Biochemist: The target is a Bacillus acetyltransferase of the GNAT family: MSRSYASYHVIVVEDEVIGRVGLKKKQYDDACVMEYSILIGVSNLYSKGLGTEITKYFISKSFLDPDIQAVVLQVREDNKRAIRCYEKAGFKKEKSYIENQVKVYDMHRIKKEEKITYN

The starting nanobody, numbered sequentially along its chain, is: QVQLQESGGGLVQAGGSLRLSCAASGNTSSLDAMGWYRQAPGKEREFVAAILRLGFTDYADSVKGRFTISRDNAKNTVYLQMNSLKPEDTAVYYCASIDYNYWGQGTQVTVSS

Structure prediction before any mutation:
């Protein structure tokens, strides 16, 4: 009984809007994935690893949904900064295709089982 | 190991303010995301706010504009400033490190009308 949904998150750092995150839950057979996108409009914060931090945060938050088995995204080959950001967050390239004469990667991060620790 | 200790809870009238603190100790260099959750009697624990090492913040819709999360990395402490409190904010508030599933023991916040 999984349902598709989408959400939009404005990224705020020190009371300033610097970007957005998109999340879309999709169902495939007996499992769900979360489609992820991020845009950061401030390049100096991007180079400080902010994109990786935010991406890891939303991966963790997505995996709190027990139906979600992976986080996935699509990225143009020429967007080297985003690809590096996603790789640092644990995404791996899965496959590629050509769209509008540009190579695009499908990348994924698969849910890993974690041991819960209480204080 | 990481230990989280909350403080600052209490009783306050509606419209009032409280400031919660969460001190982290132990291997805190692995704490990328810190945040607050709350649980009212008979309800599931719900997200309140999170803050990342580089300053990104995230809030539940129900607290946006009223609550402010902040951190002091030198003290390994995260704060939750709660303004314009409502009776529906009454809950036990927990500090958490979501990435590592560490949780504090909780601090009671009670908002009377």
């Amino acid at each position: 009984m999984s349902r598709s949904y989408a959400s939009y998150h404005v990224i705020v750092v020190e009371d300033e809007v610097i970007g957005r995150v998109g999340l879309k839950k999709k169902q495939y057979d007996d499992a769900c994935v979360m489609e992820y996108s991020i845009l950061i409009g401030v390049s100096n914060l991007y180079s400080k690893g902010l994109g990786t931090e935010i991406t890891k945060y939303f991966i963790s938050k997505s995996f709190l949904d027990p139906d979600i088995q992976a986080v996935v995204l699509q990225v143009r080959e020429d967007n080297k900064r985003a690809i590096r950001c996603y790789e640092k967050a644990g995404f791996k390239k899965e496959k590629s295709y050509i769209e509008n004469q540009v190579k695009v990667y499908d990348m994924h991060r698969i849910k890993k089982e974690e041991k819960i620790t209480y204080n | 190991q990481v230990q989280l200790q909350e403080s600052g809870g209490g009783l306050v009238q509606a419209g009032g303010s409280l400031r919660l603190s969460c001190a982290a100790s132990g291997n805190t260099s692995s704490l990328d995301a810190m945040g607050w959750y709350r649980q009212a009697p008979g309800k599931e624990r719900e997200f309140v706010a999170a803050i990342l090492r580089l300053g990104f913040t995230d809030y539940a819709d129900s607290v946006k504009g009223r609550f402010t999360i902040s951190r002091d990395n030198a003290k390994n402490t995260v704060y939750l400033q709660m303004n314009s409190l409502k009776p529906e904010d009454t809950a036990v508030y927990y500090c958490a490190s979501i990435d590592y599933n560490y949780w504090g023991q909780g601090t009671q916040v009670t908002v009377s009308s």

Structural biologist: All structures and binding changes here are computed predictions, not measurements.

Biochemist: What does p.Gly55Tyr do in the binder's CDR2?

Structural biologist: It is expected to reduce affinity. Gly55 only grazes target Val12, Val13 and Glu14, and with tyrosine no reliable binding mode emerges. The loop may need glycine's small size or backbone freedom.

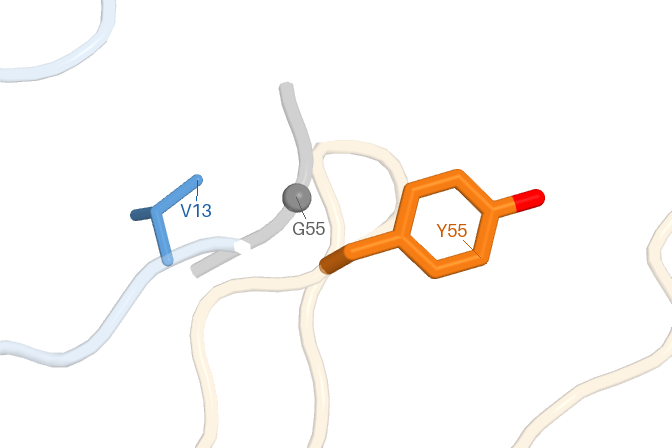
Close-up of p.Gly55Tyr near target Val13, with the old residue gray, the new one orange and the target blue. Throughout, dashed lines are the polar contacts of just the one model drawn; the description keeps to bonds found in a majority of the models.

Biochemist: And p.Leu52Asn in CDR2 with p.Asn101His in CDR3?

Structural biologist: The pair is expected to hurt greatly. Leu52 lies against target helix residues Glu53, Ile54 and Tyr57, while Asn101 just brushes target Lys115 and Thr117. The variant's placement is uncertain. A short polar side chain may cover the helix poorly, but either substitution could be responsible.

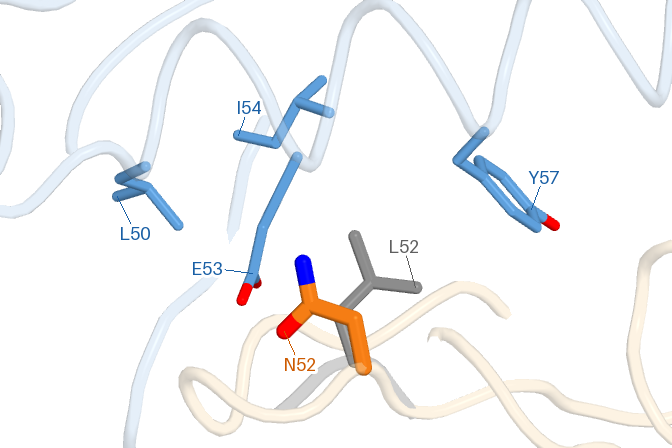
p.Leu52Asn overlaid on the parent's pose, with target Leu50, Glu53, Ile54 and Tyr57.

Biochemist: What about p.Tyr102Asn in CDR3?

Structural biologist: Predicted affinity hardly moves. Neither residue keeps a steady hold on the target, so the ring apparently contributes little.

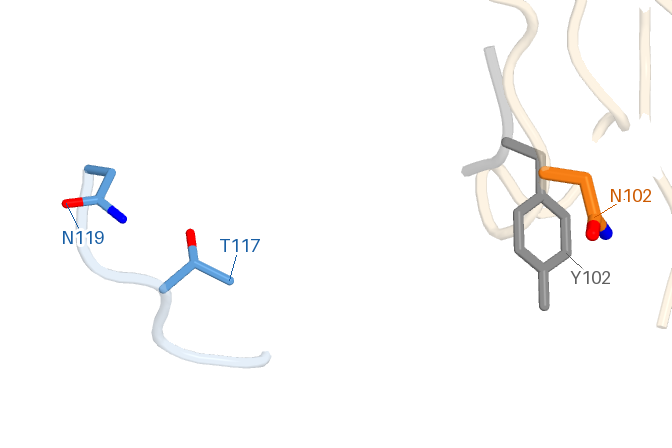
p.Tyr102Asn with target Thr117 and Asn119.

Biochemist: How does p.Arg53Met in CDR2 fare?

Structural biologist: No real change is expected. The salt bridge from Arg53 to target Glu53 gives way to a backbone hydrogen bond with the same glutamate, suggesting that the charge is dispensable.

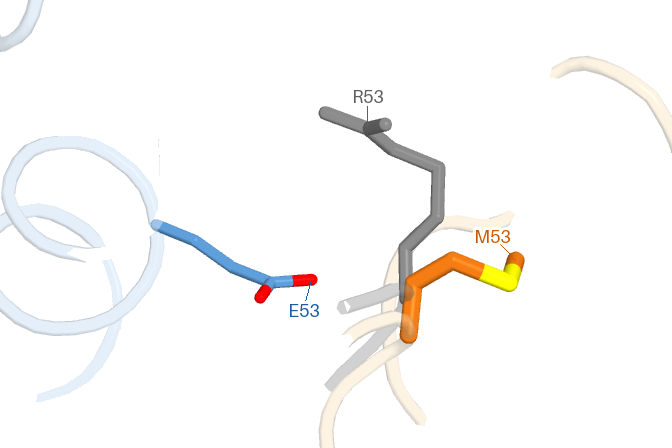
p.Arg53Met with target Glu53.

Biochemist: Suppose CDR2 takes both p.Leu52Ala and p.Leu54Ile.

Structural biologist: That is expected to reduce affinity sharply. Leu52 covers the helix, and Leu54 rests on target Lys48, Leu50 and Glu53, also making a backbone hydrogen bond to that glutamate. The variant cannot be placed reliably. Alanine may leave a gap, though this pair alone cannot separate the effects.

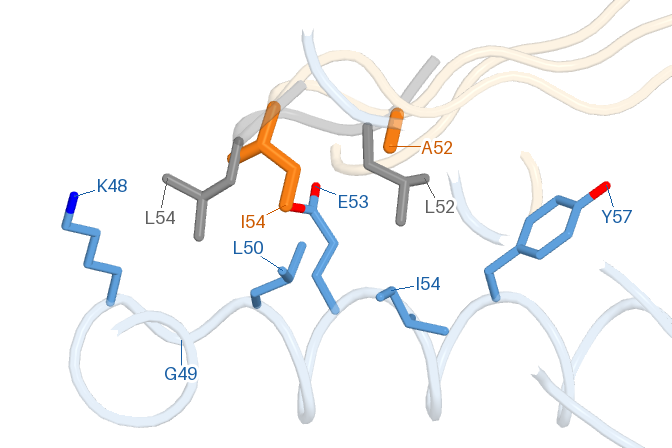
p.Leu52Ala and p.Leu54Ile with target Lys48, Leu50, Glu53, Ile54 and Tyr57.

Biochemist: What happens with p.Asp99Tyr in CDR3?

Structural biologist: It is expected to hurt badly, leaving no dependable model of the complex. Asp99 only skims target Ser60, so the contacts don't explain the loss.

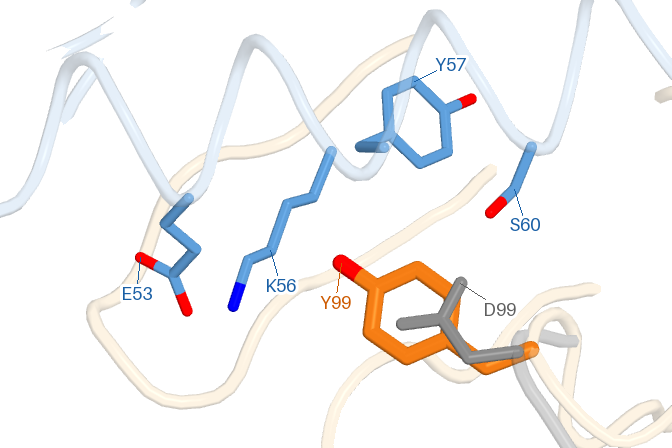
p.Asp99Tyr with target Glu53, Lys56, Tyr57 and Ser60.

Biochemist: And p.Ala50Leu in CDR2?

Structural biologist: A large drop in affinity is expected. Ala50 sits against target Tyr57, and with leucine the binder finds no convincing position. There is probably room for only a small side chain beside that ring.

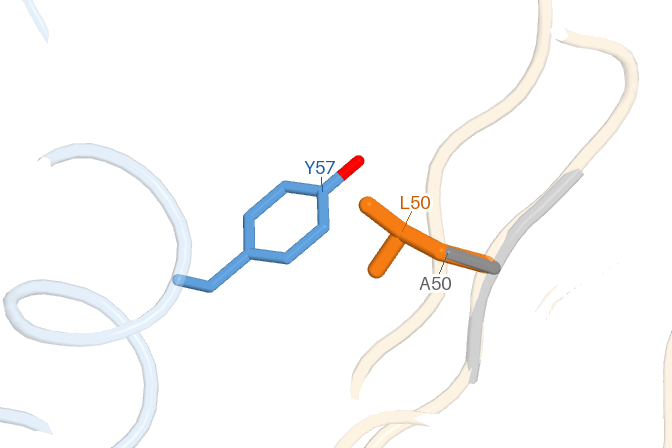
p.Ala50Leu overlaid on the parent's pose, with target Tyr57.

Biochemist: What does p.Asp58Met do in the same loop?

Structural biologist: It is expected to reduce affinity greatly. Asp58 presses against and hydrogen-bonds to target Tyr57, and forms a salt bridge with target Lys61. Methionine cannot replace those polar interactions, which may be why no clear binding mode remains.

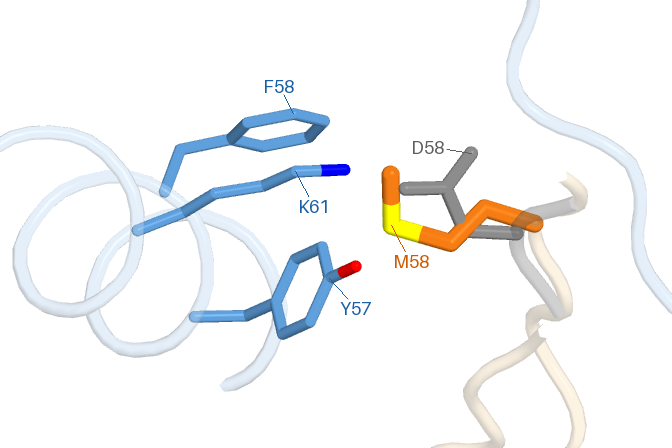
p.Asp58Met overlaid on the parent's pose, with target Tyr57, Phe58 and Lys61.

Biochemist: How about its neighbour, with p.Thr57Leu?

Structural biologist: Affinity is expected to stay about level. Both residues make only glancing contact with target Val12, on a strand, so the extra hydrophobic bulk seems to go unused.

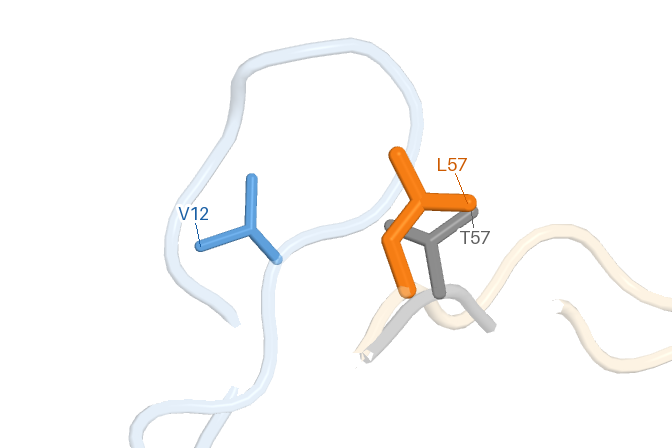
p.Thr57Leu with target Val12.

Biochemist: And p.Asn101Asp with p.Tyr102Phe in CDR3?

Structural biologist: They are expected neither to help nor to hurt. Position 101 still brushes target Thr117 but leaves Lys115, and Phe102 now grazes target Thr117 and Asn119. Binder Arg53 loses its salt bridge, again suggesting that it matters little.

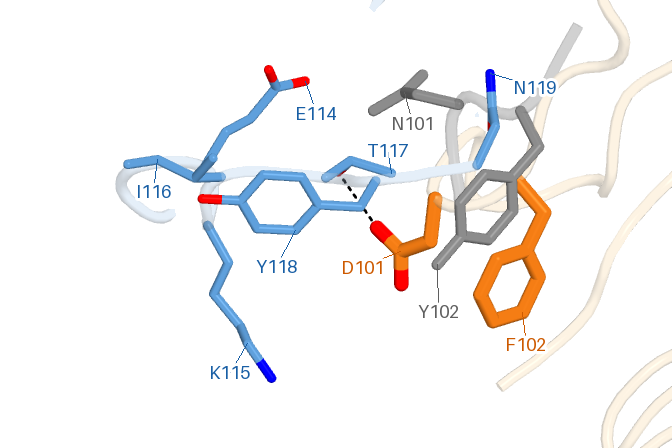
p.Asn101Asp and p.Tyr102Phe with target residues Glu114 to Asn119.

Biochemist: What comes of p.Leu54Lys with p.Phe56Trp in CDR2?

Structural biologist: Together they are expected to hurt severely, and the binder's position becomes unclear. Phe56 nestles among target Ile11, Ile54, Tyr57 and Phe58, where tryptophan may be too large. Lysine could also sit poorly near target Lys48 and Leu50, so neither can be singled out.

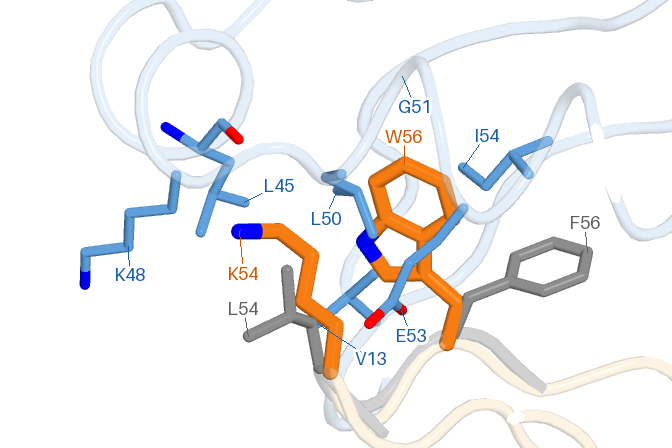
p.Leu54Lys and p.Phe56Trp overlaid on the parent's pose, with target Lys48, Leu50, Glu53 and Ile54.

Biochemist: And p.Leu54Ile by itself?

Structural biologist: Little change is expected. Isoleucine keeps contact with target Leu50 and Glu53, but loses Lys48 and the backbone hydrogen bond. Binder Tyr37 gains target Leu64, while Phe56 loses target Ile54. This tolerance points to p.Leu52Ala as the likelier cause of the loss when the two were paired.

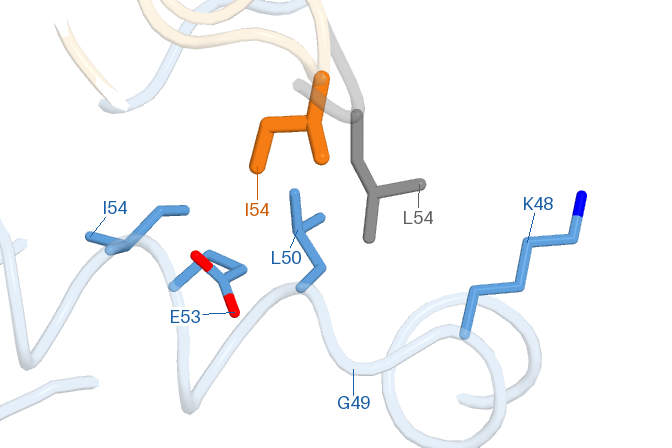
p.Leu54Ile with target Lys48, Leu50, Glu53 and Ile54.

Biochemist: What about p.Tyr100Asn in CDR3?

Structural biologist: It is expected to enhance affinity, and this variant becomes the parent. Tyr100 only grazes target Thr117 and Asn100 has no lasting contact, so the benefit looks indirect. Binder Ala33 now meets target Tyr57, Tyr37 meets Leu64, and Asp58 meets Phe58, although Arg53 and Leu54 lose their polar bonds to target Glu53. Removing the ring may let the binder settle better along the helix.

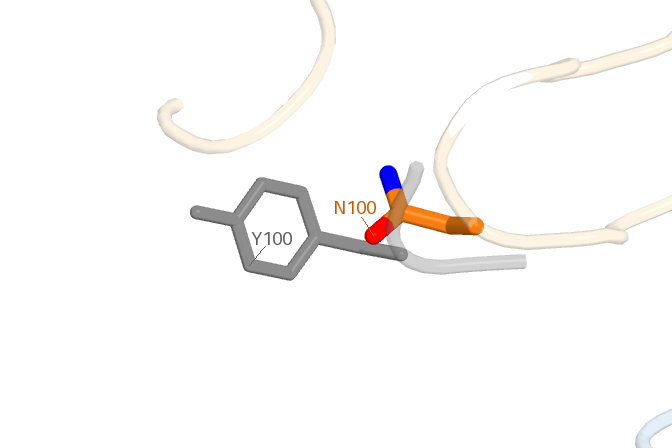
p.Tyr100Asn, with no target residue close enough to be drawn.

Biochemist: On that parent, what does p.Ala33Asp do in CDR1?

Structural biologist: It is expected to hurt considerably. Ala33 touches target Tyr57, and aspartate leaves no credible binding mode. A charge is probably costly to bury against that ring, near the target's own Glu53.

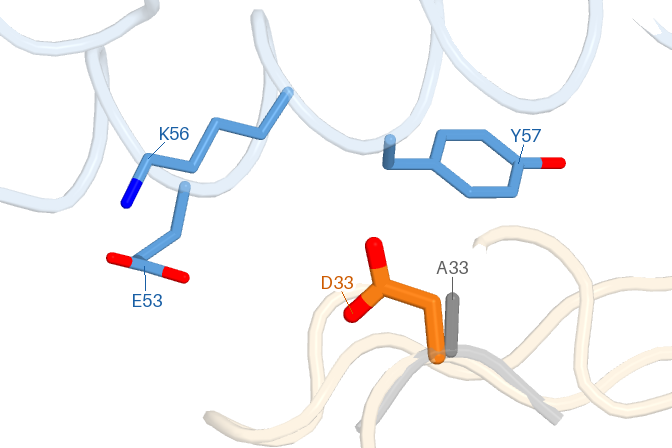
p.Ala33Asp overlaid on the parent's pose, with target Glu53, Lys56 and Tyr57.

Biochemist: And p.Tyr102His in CDR3?

Structural biologist: This is expected to help, and it is carried forward. Where tyrosine had no steady partner, histidine hydrogen-bonds to target Thr117, including its backbone, and to Asn119, while resting against Thr117 and Tyr118. Binder Leu4 and Asn101 add backbone hydrogen bonds to this C-terminal tail, and Asn101 contacts target Ile116. A compact ring that both donates and accepts hydrogen bonds may suit the tail better than asparagine or phenylalanine, though those were tried on an earlier parent.

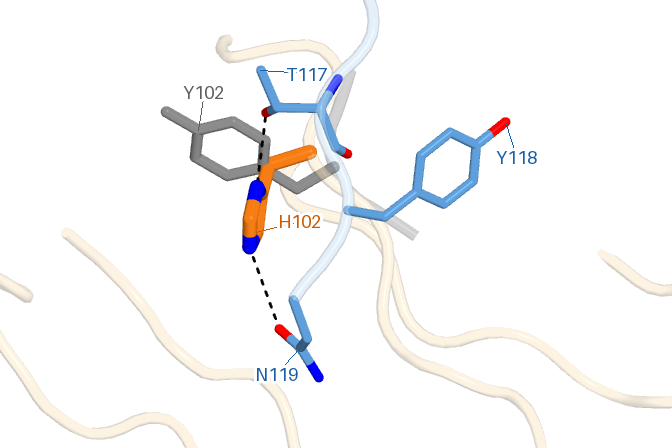
p.Tyr102His with target Thr117, Tyr118 and Asn119.

Biochemist: What about p.Leu52Lys with p.Thr57Met in CDR2?

Structural biologist: The pair is expected to enhance affinity, giving a new parent. Leu52 lay against target Ile54 and Tyr57, whereas Lys52 only skims Glu53 and Tyr57. Met57 turns a glancing contact with target Val12 into close packing and a backbone-to-backbone hydrogen bond.

The binder also shifts. Its Tyr37 hydrogen-bonds to target Lys61, and its Phe47 and Asp58 reach target His9. Lost are Leu4's bond to the tail, Phe56's contact with target Phe58 and Asp58's salt bridge. A closer hold on the strand may outweigh these losses, but neither substitution can be credited alone. Position 52 evidently need not be leucine in this arrangement.

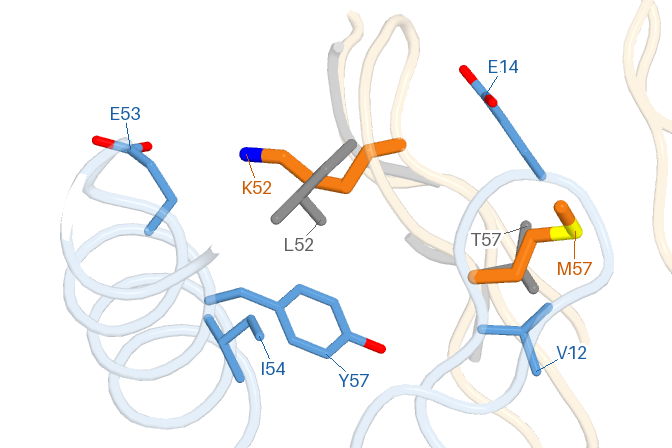
p.Leu52Lys and p.Thr57Met with target Val12, Glu14, Glu53, Ile54 and Tyr57.

Biochemist: And p.Tyr59Val in CDR2?

Structural biologist: Affinity is expected to be much the same, so the parent stays. Valine loses tyrosine's contact with target Val12 but keeps the backbone-to-backbone hydrogen bond with target Val10, suggesting that the main chain matters more here.

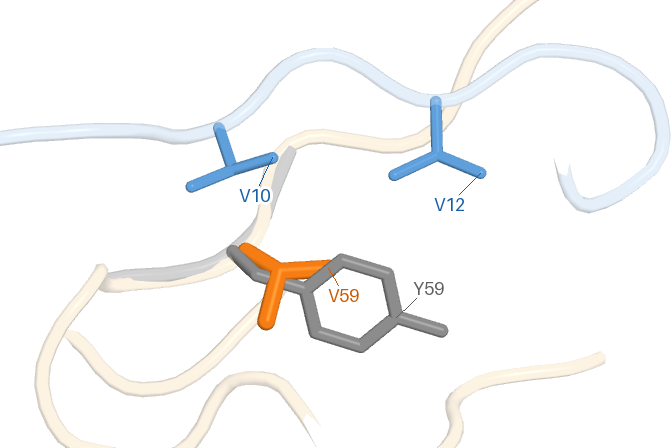
p.Tyr59Val with target Val10 and Val12.

Biochemist: Which design is best overall?

Structural biologist: The one carrying p.Leu52Lys, p.Thr57Met, p.Tyr100Asn and p.Tyr102His. Its interface is modelled with confidence, and it is expected to bind far better than the start: QVQLQESGGGLVQAGGSLRLSCAASGNTSSLDAMGWYRQAPGKEREFVAAIKRLGFMDYADSVKGRFTISRDNAKNTVYLQMNSLKPEDTAVYYCASIDNNHWGQGTQVTVSS

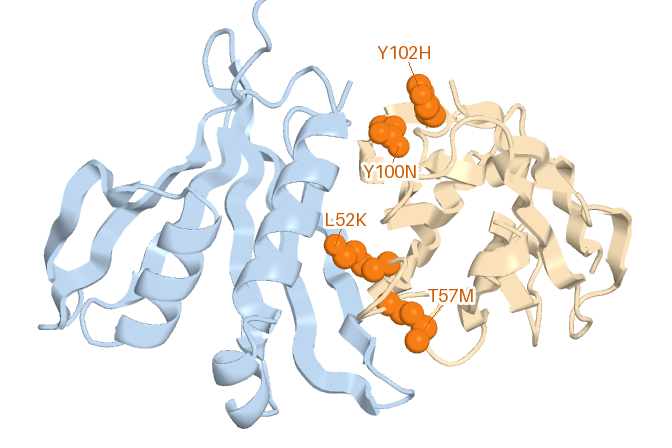
The final complex, with the target pale blue, the binder pale orange and side chains that differ from the start as orange spheres.

Biochemist: So what does this target want from a binder?

Structural biologist: The predictions favor gripping both a helix and a strand. On the helix, target Tyr57 is the hub, surrounded by small binder Ala33 and Ala50, hydrophobic Phe56 and Ile98, and hydrogen-bonding Asp58. Further along, target Lys61 and Leu64 meet Ile98 and the framework aromatics, with Tyr37 and Phe47 on the lysine and Tyr37 and Trp103 on the leucine.

On the strand, binder Met57, Tyr59 and Asp61 pair their backbones with target Val12, Val10 and Tyr8, and Asp61 adds a salt bridge to target Arg20. In CDR3, the predictions favor asparagine at 100 and histidine at 102, although the histidine's tail contacts are not evident in the final interface.

They argue against bulk at binder position 50, an acid at 33, tyrosine at 55 or 99, and losing the carboxylate at 58. Short side chains at 52, and lysine at 54 with tryptophan at 56, also look risky, though those were tried only in pairs.